# Fitting a nanobody to a bacterial toxin

How do you grip a surface where greasy and charged side chains sit side by side? This site on a Rhodobacterales toxin offers aromatic and aliphatic groups on its helices, mixed with acids, bases and the edge of a strand. A binder has to cover the nonpolar parts without stranding the polar ones.

The toxin target: MKDLRLSDRAQSDMAEIWTYSFETFGAVQAERYIRDIHSVFIALCTGSARWHPADDLRQGYRRARVGSHFVFFVETGDAVEVVRVLHQRMDAGRWV

The starting binder, a 116-residue nanobody: EVQLVESGGGQVETGGSLRLSCQASGSTSGIAQEAWFRQRPGKEREFVATIWIRLGLITYGSSVKGRFTISRDNAKSTVYLQMNSLKPEDTAVYYCYAQRGSRRSWGQGTQVTVSS

Co-folded model of the target and the binder:
Amino acid sequence: MKDLRLSDRAQSDMAEIWTYSFETFGAVQAERYIRDIHSVFIALCTGSARWHPADDLRQGYRRARVGSHFVFFVETGDAVEVVRVLHQRMDAGRWV
Amino acid sequence: EVQLVESGGGQVETGGSLRLSCQASGSTSGIAQEAWFRQRPGKEREFVATIWIRLGLITYGSSVKGRFTISRDNAKSTVYLQMNSLKPEDTAVYYCYAQRGSRRSWGQGTQVTVSS
């Protein structure tokens, strides 16, 4: 299993997702959604998650879907680095 | 509403270890997430580690490469950062962070200096 790392921006993305989900749906739903996203992070680290190339954004970038978000990441020999977690309706080229 | 006080900073030689503590007080029962950030000389503040308290989920920043471990004593409302195999580039002011609902709180910071 590869190590999981988050970029500074991905950490901020997770905090914003929590805030929005908490304010809109309450703590129980916000916790479920954070857990769902984290489960995709772990599945990427074990090689069990589906992903698609995102080289159109940056060479070597990949993305995986979770709920209404995409997880953008890069993979090295020993780690998965989550670069951003963005809502599916956001322009990834502008925000990545 | 939440007050955060860091301790455990200081000077240590390269290869050494240090353990930071951050005690939360005030309205602590609603804290969803706690984290450590740091600011190295001449750099922007960067993410080091976080714990999602009720979920038990832990993530780390890119720069610590498995050398650091975050943990929490829920009874004491205290989060820890165990820092091993320290390098001069780990020299920074380390900040504790908490999110309770939509509110974010920061500690004052504690200096860590790693000498060669």

Numbering runs sequentially along each chain, with no antibody scheme. Every structure and outcome here is computed, and none has been confirmed by experiment.

At the start, the binder's CDR2 loop lies against target Trp18, Glu31, Ile34 and His38, while CDR3 meets Trp18, Thr19 and Glu23. Each candidate is built on and compared with the reference, the best design up to that point.

## 1. W52R/I58V/Q99R

Binder Trp52 rests on target Trp18 and Ile34, Ile58 grazes His38, and Gln99 touches Trp18 and hydrogen-bonds to Thr19. If only gains in binding count, does W52R/I58V/Q99R qualify?

Result: It doesn't; predicted binding falls sharply. No reliable complex emerges. Putting a charge where an indole meets nonpolar side chains is a plausible cause, though the edits cannot be separated.

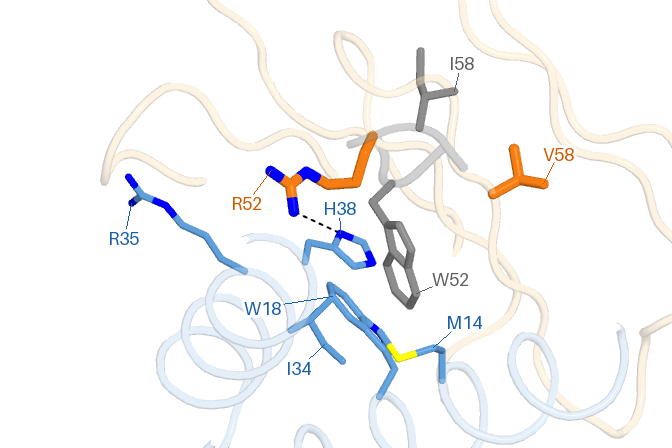
W52R and I58V near target Trp18, Ile34 and His38, with old side chains gray, new ones orange and target residues blue. The close-ups each come from a single predicted structure, whose polar contacts are dashed; the discussion ignores those that don't recur across predictions.

## 2. T50S

Binder Thr50, in CDR2, only brushes target Gln11. Does T50S raise, lower or preserve binding?

Result: It lowers predicted binding greatly, leaving the pose uncertain. So faint a contact doesn't explain this. Perhaps threonine's branched side chain supports the binder's own structure.

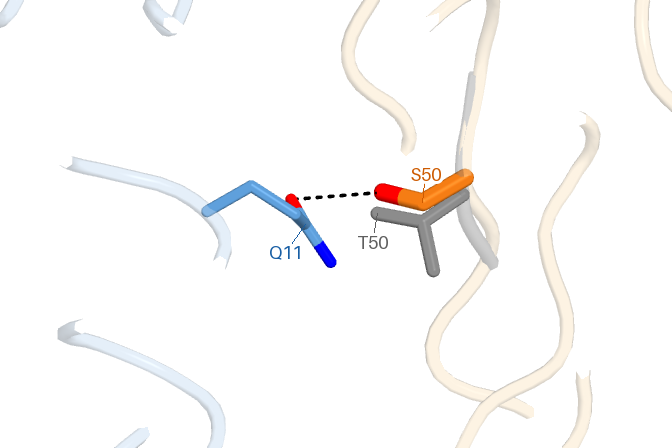
T50S beside target Gln11.

## 3. W52S/R54W

Binder Trp52 covers target Trp18 and Ile34, and Arg54 forms a salt bridge with Glu31. Does W52S/R54W affect binding?

Result: It seems to: predicted binding is far weaker, with no dependable docking. Serine would leave much of the indole's space empty, and a new tryptophan two positions away may be unable to make up for it.

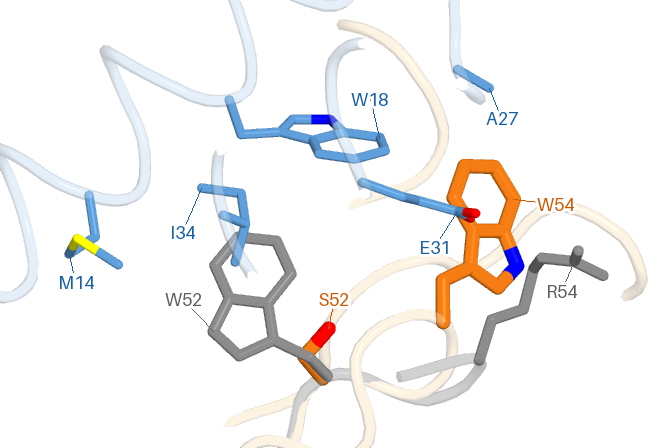
W52S/R54W laid onto the reference pose, near target Trp18, Glu31 and Ile34.

## 4. W52Y/S102E

Binder Trp52 contacts target Trp18 and Ile34, while Ser102 in CDR3 hydrogen-bonds to Glu23. How would W52Y/S102E change engagement?

Result: Predicted engagement weakens drastically, and the binder finds no settled position. Tyrosine offers a smaller ring system, and Glu102 could repel the target's Glu23. Either might be responsible.

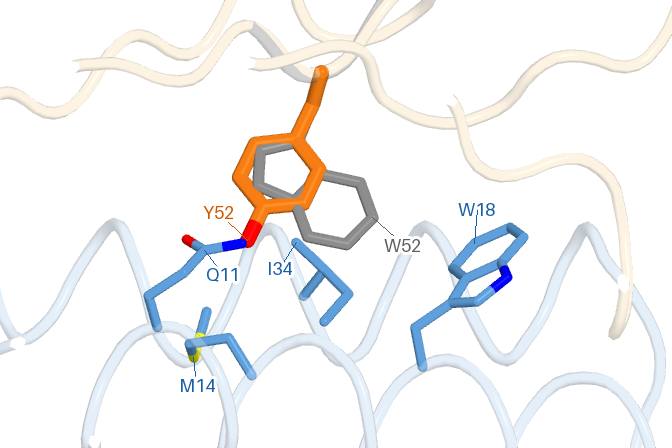
W52Y laid onto the reference pose, near target Met14, Trp18 and Ile34.

## 5. R54N/L55Y

Binder Arg54 pairs with target Glu31, and Leu55 leans on Glu31 and Ile34. How does R54N/L55Y alter recognition?

Result: Predicted recognition is much worse, with no trustworthy pose. Asparagine cannot keep the salt bridge, but the bulk of tyrosine against the target helix could just as well be the problem.

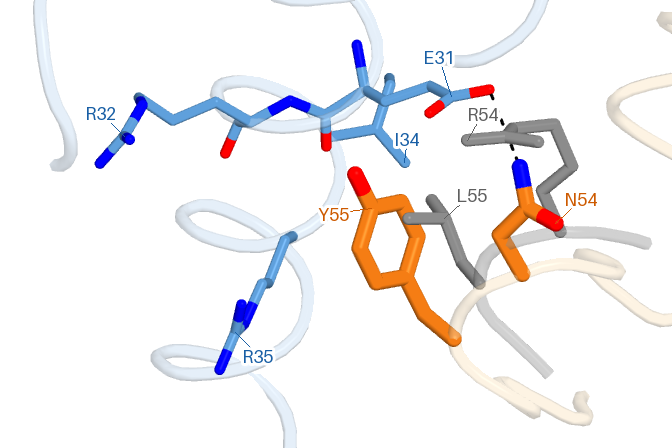
R54N/L55Y beside target Glu31, Ile34 and Arg35.

## 6. L55T/Q99L/R104E

Binder Leu55 touches target Glu31 and Ile34, Gln99 meets Trp18 and Thr19, and Arg104 skims Ala15, Glu16 and Thr19. Does L55T/Q99L/R104E do anything to binding?

Result: Yes, it strengthens predicted binding, and all three edits enter the reference. Thr55 lies against target Arg35 and His38, hydrogen-bonding to the histidine. Leu99 contacts Ala15 and Trp18, while Glu104 makes no lasting contact.

Elsewhere, binder Gln33 gains a hydrogen bond to target Gln11, and Trp52 adds Met14 and His38. A smaller, polar residue at 55 may let CDR2 seat more closely, but no edit can claim the gain alone.

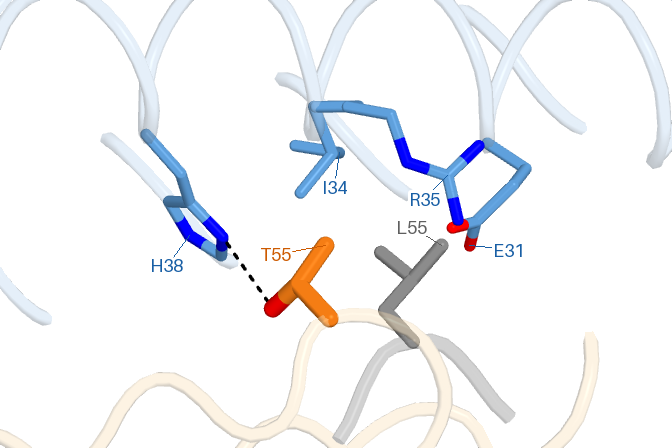
L55T among target Glu31, Ile34, Arg35 and His38.

## 7. L57F

Binder Leu57, in CDR2, now sits against target Leu4, His38 and Ile42. Does L57F earn a place by improving binding?

Result: It does; predicted binding goes up, and the reference takes on Phe57. The ring keeps all three neighbours and reaches target Phe41 too, although binder Thr55 loses its packing against His38. Phenylalanine probably fills this largely hydrophobic patch more completely than leucine.

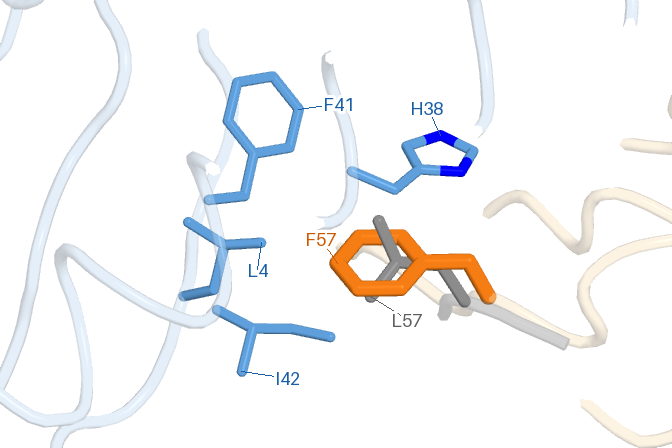
L57F with target Leu4, His38, Phe41 and Ile42.

## 8. L99I/S102Y

Binder Leu99 contacts target Ala15 and Trp18, and Ser102 hydrogen-bonds to Glu23. Is binding raised, lowered or preserved by L99I/S102Y?

Result: Predicted binding is lowered. Ile99 keeps target Ala15 but loses Trp18, and Tyr102 lies on Thr19 and Phe22 instead of bonding to Glu23. The new aromatic contact apparently fails to repay those losses.

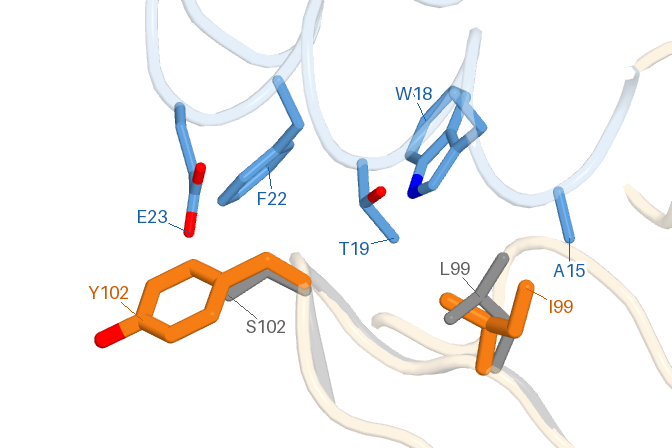
L99I/S102Y with target Ala15, Trp18, Thr19, Phe22 and Glu23.

## 9. W52Y/T55L/L99F

Binder Trp52 spans target Met14, Trp18, Ile34 and His38. Thr55 touches Arg35, and Leu99 touches Ala15 and Trp18. Does W52Y/T55L/L99F affect how the binder holds on?

Result: It seems to: modelled binding weakens severely, and no convincing complex forms. Replacing Trp52 again accompanies a collapse, though the larger residues at 55 and 99 may also crowd the interface.

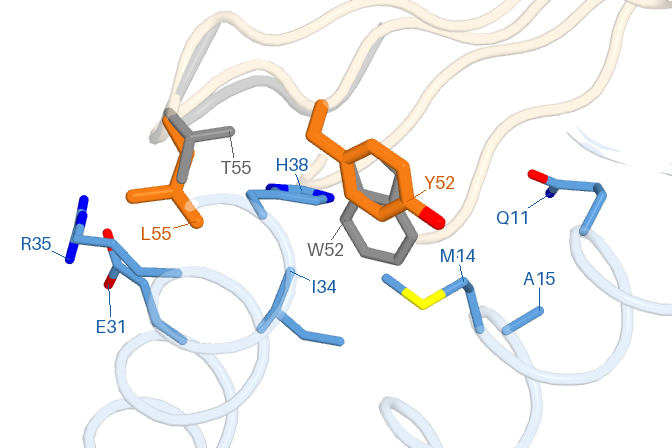
W52Y and T55L laid onto the reference pose, near target Met14, Ile34, Arg35 and His38.

## 10. T50I/T55P/F57Y

Binder Thr50 grazes target Gln11, Thr55 meets Arg35, and Phe57 occupies the patch around Phe41. What would T50I/T55P/F57Y do to engagement?

Result: Predicted engagement drops steeply, and the placement becomes unreliable. Proline could distort CDR2, tyrosine could bury a hydroxyl among greasy neighbours, and isoleucine removes the hydroxyl at 50. None is tested alone.

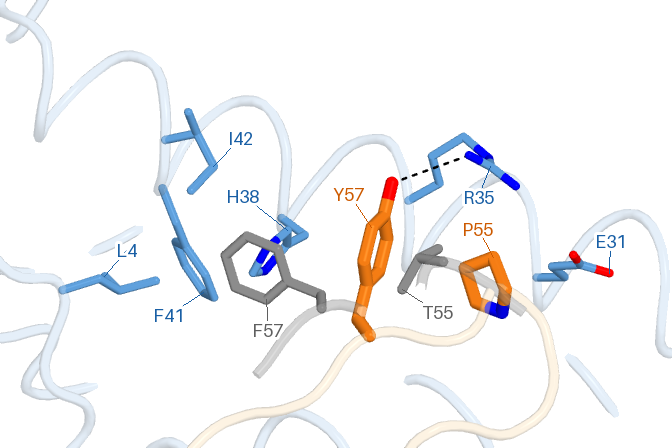
T55P and F57Y near target Leu4, Arg35, His38, Phe41 and Ile42.

## 11. S102D

Binder Ser102 touches and hydrogen-bonds to target Glu23. How does S102D alter the way the binder recognises the toxin?

Result: Predicted recognition worsens. The binder adopts a different pose, in which Asp102 only brushes target Val28. The likely reason is that a hydrogen-bond donor has become a negative charge, a poor partner for glutamate.

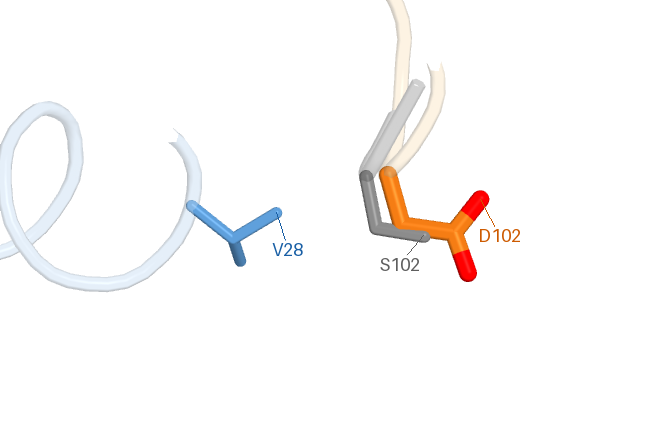
S102D near target Val28, with the old binder laid onto the new pose.

## 12. A32V/F57T/G101Y

Binder Ala32, in CDR1, touches target Trp18, and Gly101 hydrogen-bonds to the same residue through the backbone. Phe57 covers Leu4, His38, Phe41 and Ile42. Does A32V/F57T/G101Y do anything to binding?

Result: Yes, it greatly weakens predicted binding, with no clear pose. Threonine probably underfills the hydrophobic patch, while the other two edits may crowd target Trp18.

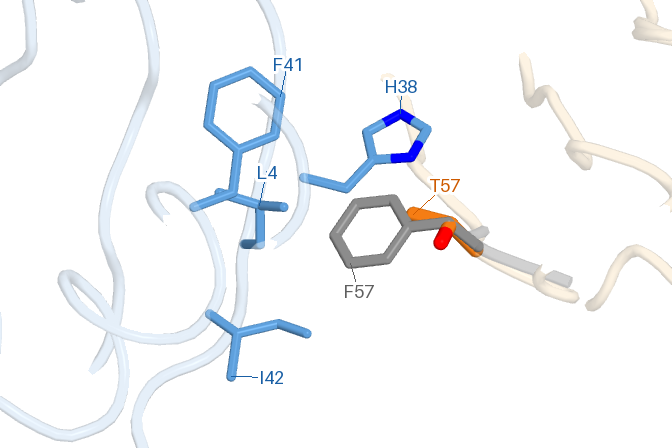
F57T laid onto the reference pose, with target Leu4, His38, Phe41 and Ile42.

## 13. Q33E

Binder Gln33, in CDR1, hydrogen-bonds to target Gln11. With better binding as the bar, does Q33E clear it?

Result: It doesn't; predicted binding plunges, and the docking is uncertain. Glutamate has nearly the same shape as glutamine, which points to chemistry. Its side chain cannot donate a hydrogen bond, and its charge may be costly to bury.

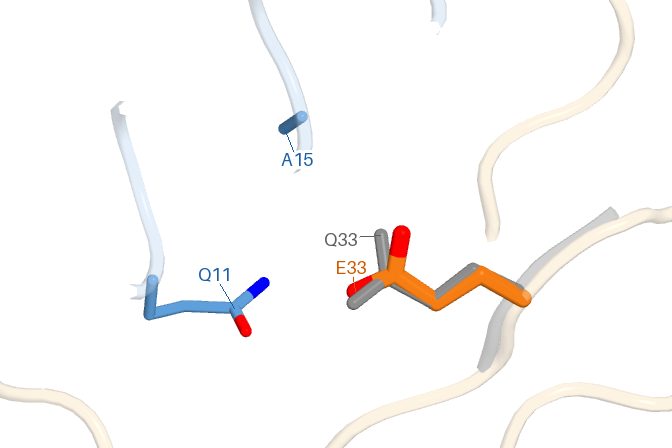
Q33E laid onto the reference pose, near target Gln11 and Ala15.

## 14. T55K/L99H

Binder Thr55 rests against target Arg35, and Leu99 against Ala15 and Trp18. Does T55K/L99H raise, lower or preserve binding?

Result: It lowers predicted binding by a wide margin, leaving no credible pose. Lysine would bring a positive charge close to target Arg35, and histidine's rigid ring may fit poorly beside Trp18.

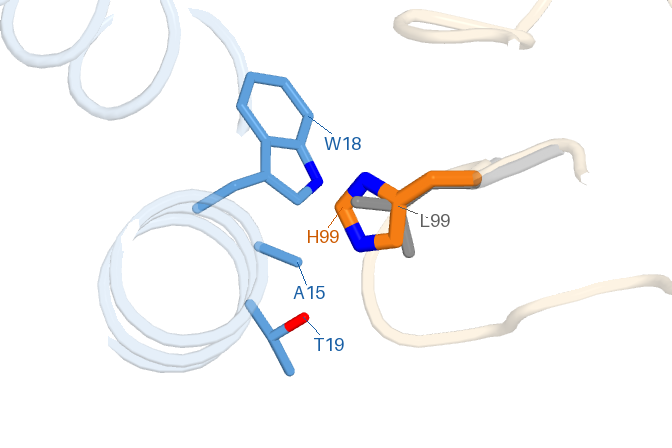
L99H laid onto the reference pose, with target Ala15, Trp18 and Thr19.

## 15. R54A/L99Q

Binder Arg54 makes its salt bridge with target Glu31, and Leu99 has nonpolar contacts with Ala15 and Trp18. Does R54A/L99Q affect binding?

Result: It seems to: predicted binding improves, and both edits join the reference. Ala54 still touches target Glu31, without the salt bridge. Gln99, the starting residue restored, keeps Ala15 and Trp18 while hydrogen-bonding to Thr19 and the Ala15 backbone.

Glutamine may suit this spot because it can both pack and bond, although the two edits share the credit. The salt bridge looks dispensable in this setting.

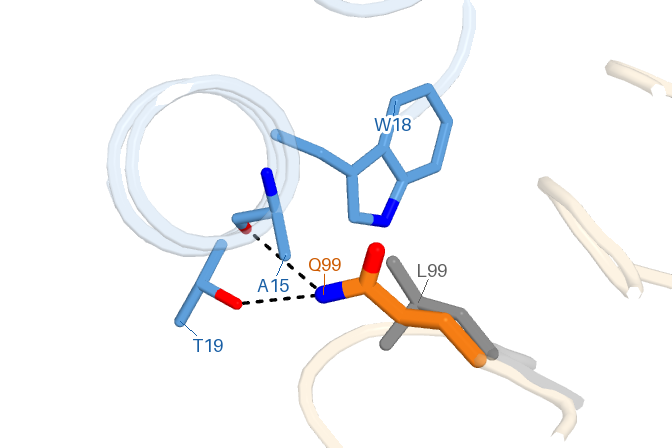
L99Q with target Ala15, Trp18 and Thr19.

## 16. A32L/T55M/G101R

Binder Ala32 and the backbone of Gly101 both meet target Trp18, while Thr55 touches Arg35. How would A32L/T55M/G101R change engagement?

Result: Predicted engagement is far weaker, and the complex is poorly defined. Each edit puts a longer side chain where a small residue meets the target, so crowding is a reasonable guess.

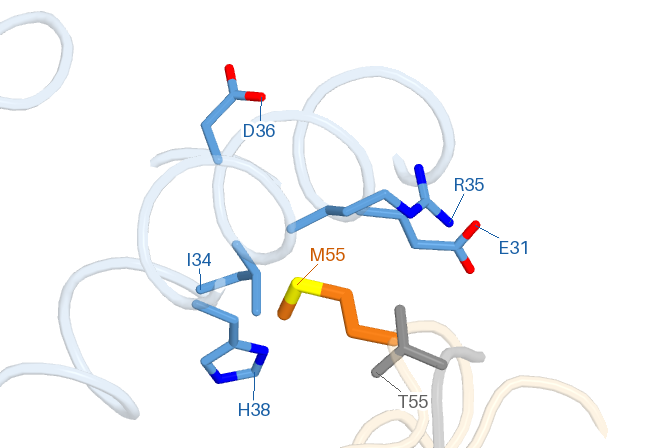
T55M laid onto the reference pose, near target Glu31, Ile34, Arg35 and His38.

## 17. S102G

Binder Ser102 still holds its hydrogen bond to target Glu23. How does S102G alter recognition?

Result: Predicted recognition worsens greatly. Gly102 merely skims target Trp18 and Thr19, and the binder's framework Ser62 loses its hydrogen bond to Glu81. Removing the hydroxyl and loosening the loop may unsettle the wider fit.

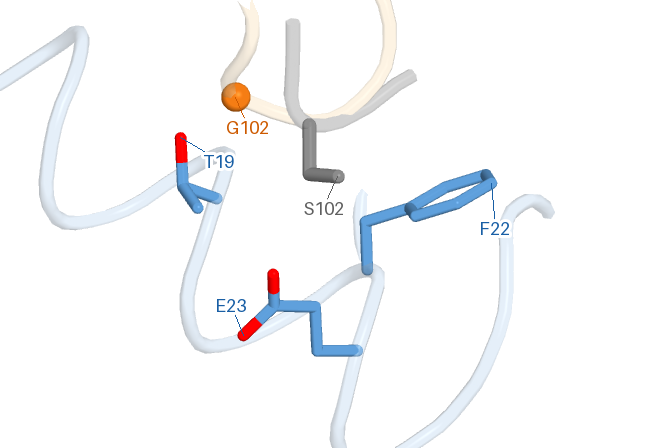
S102G near target Thr19, Phe22 and Glu23.

## 18. G101A

Binder Gly101 makes a backbone hydrogen bond with target Trp18. Does G101A do anything to binding at all?

Result: Not really; it is predicted to be about neutral, and the reference keeps glycine. Ala101 retains the bond and adds contact with target Phe22. There seems to be room for a methyl group, but little reward for it.

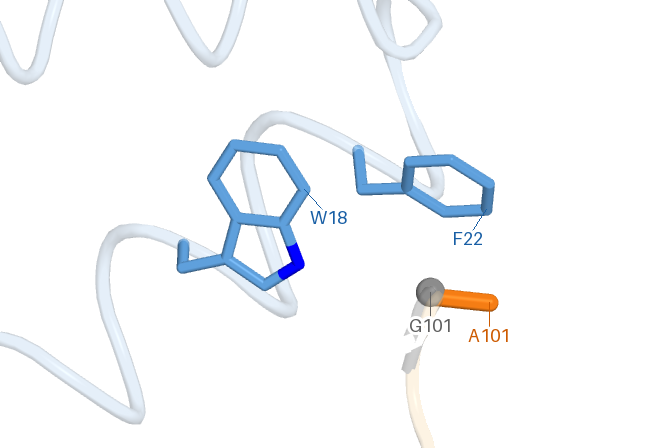
G101A with target Trp18 and Phe22.

## The best design

Candidate 15 is the best overall, with a confidently modelled interface and far better predicted binding than the start. It carries R54A/L55T/L57F/R104E, with position 99 back at glutamine.

Its sequence: EVQLVESGGGQVETGGSLRLSCQASGSTSGIAQEAWFRQRPGKEREFVATIWIATGFITYGSSVKGRFTISRDNAKSTVYLQMNSLKPEDTAVYYCYAQRGSRESWGQGTQVTVSS

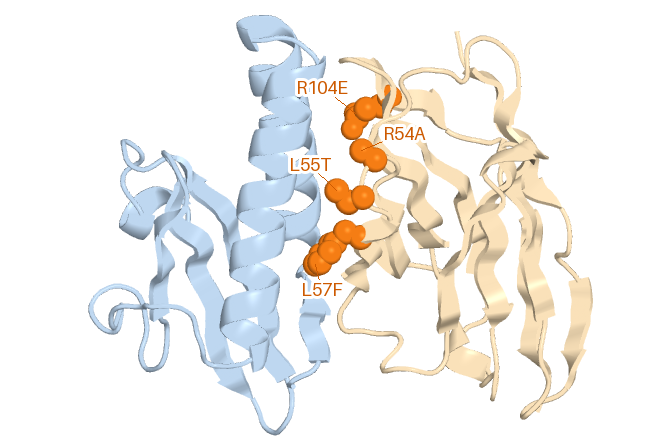
The final complex, with the target pale blue, the binder pale orange and side chains that differ from the start as orange spheres.

## What this target wants

The predictions favor two aromatic anchors in the binder's CDR2. Trp52 covers target Met14, Trp18, Ile34 and His38, and every candidate replacing it fares badly, though always alongside other edits. Phe57 fills the patch around target Leu4, Phe41 and Ile42, and is the only gain traced to a single edit.

Around these, they favor neutral hydrogen-bonding side chains: binder Gln33 for target Gln11, Gln99 for Ala15 and Thr19, and Ser102 for Glu23. Small residues appear to suit binder positions 32, 54, 55 and 101, and Thr50 is worth keeping despite its faint contact. The framework contributes too, with Phe37 and Phe47 against target Gln11, Phe47 also at Asp8, Thr59 and the Tyr60 backbone at Leu6, and Ser62 at Glu81.

The clearest things to avoid are acids at binder positions 33 and 102, and trimming Thr50 or Ser102. On weaker evidence from combined edits, the predictions also disfavor bulk at 32, 55 and 101, and polar replacements for Phe57.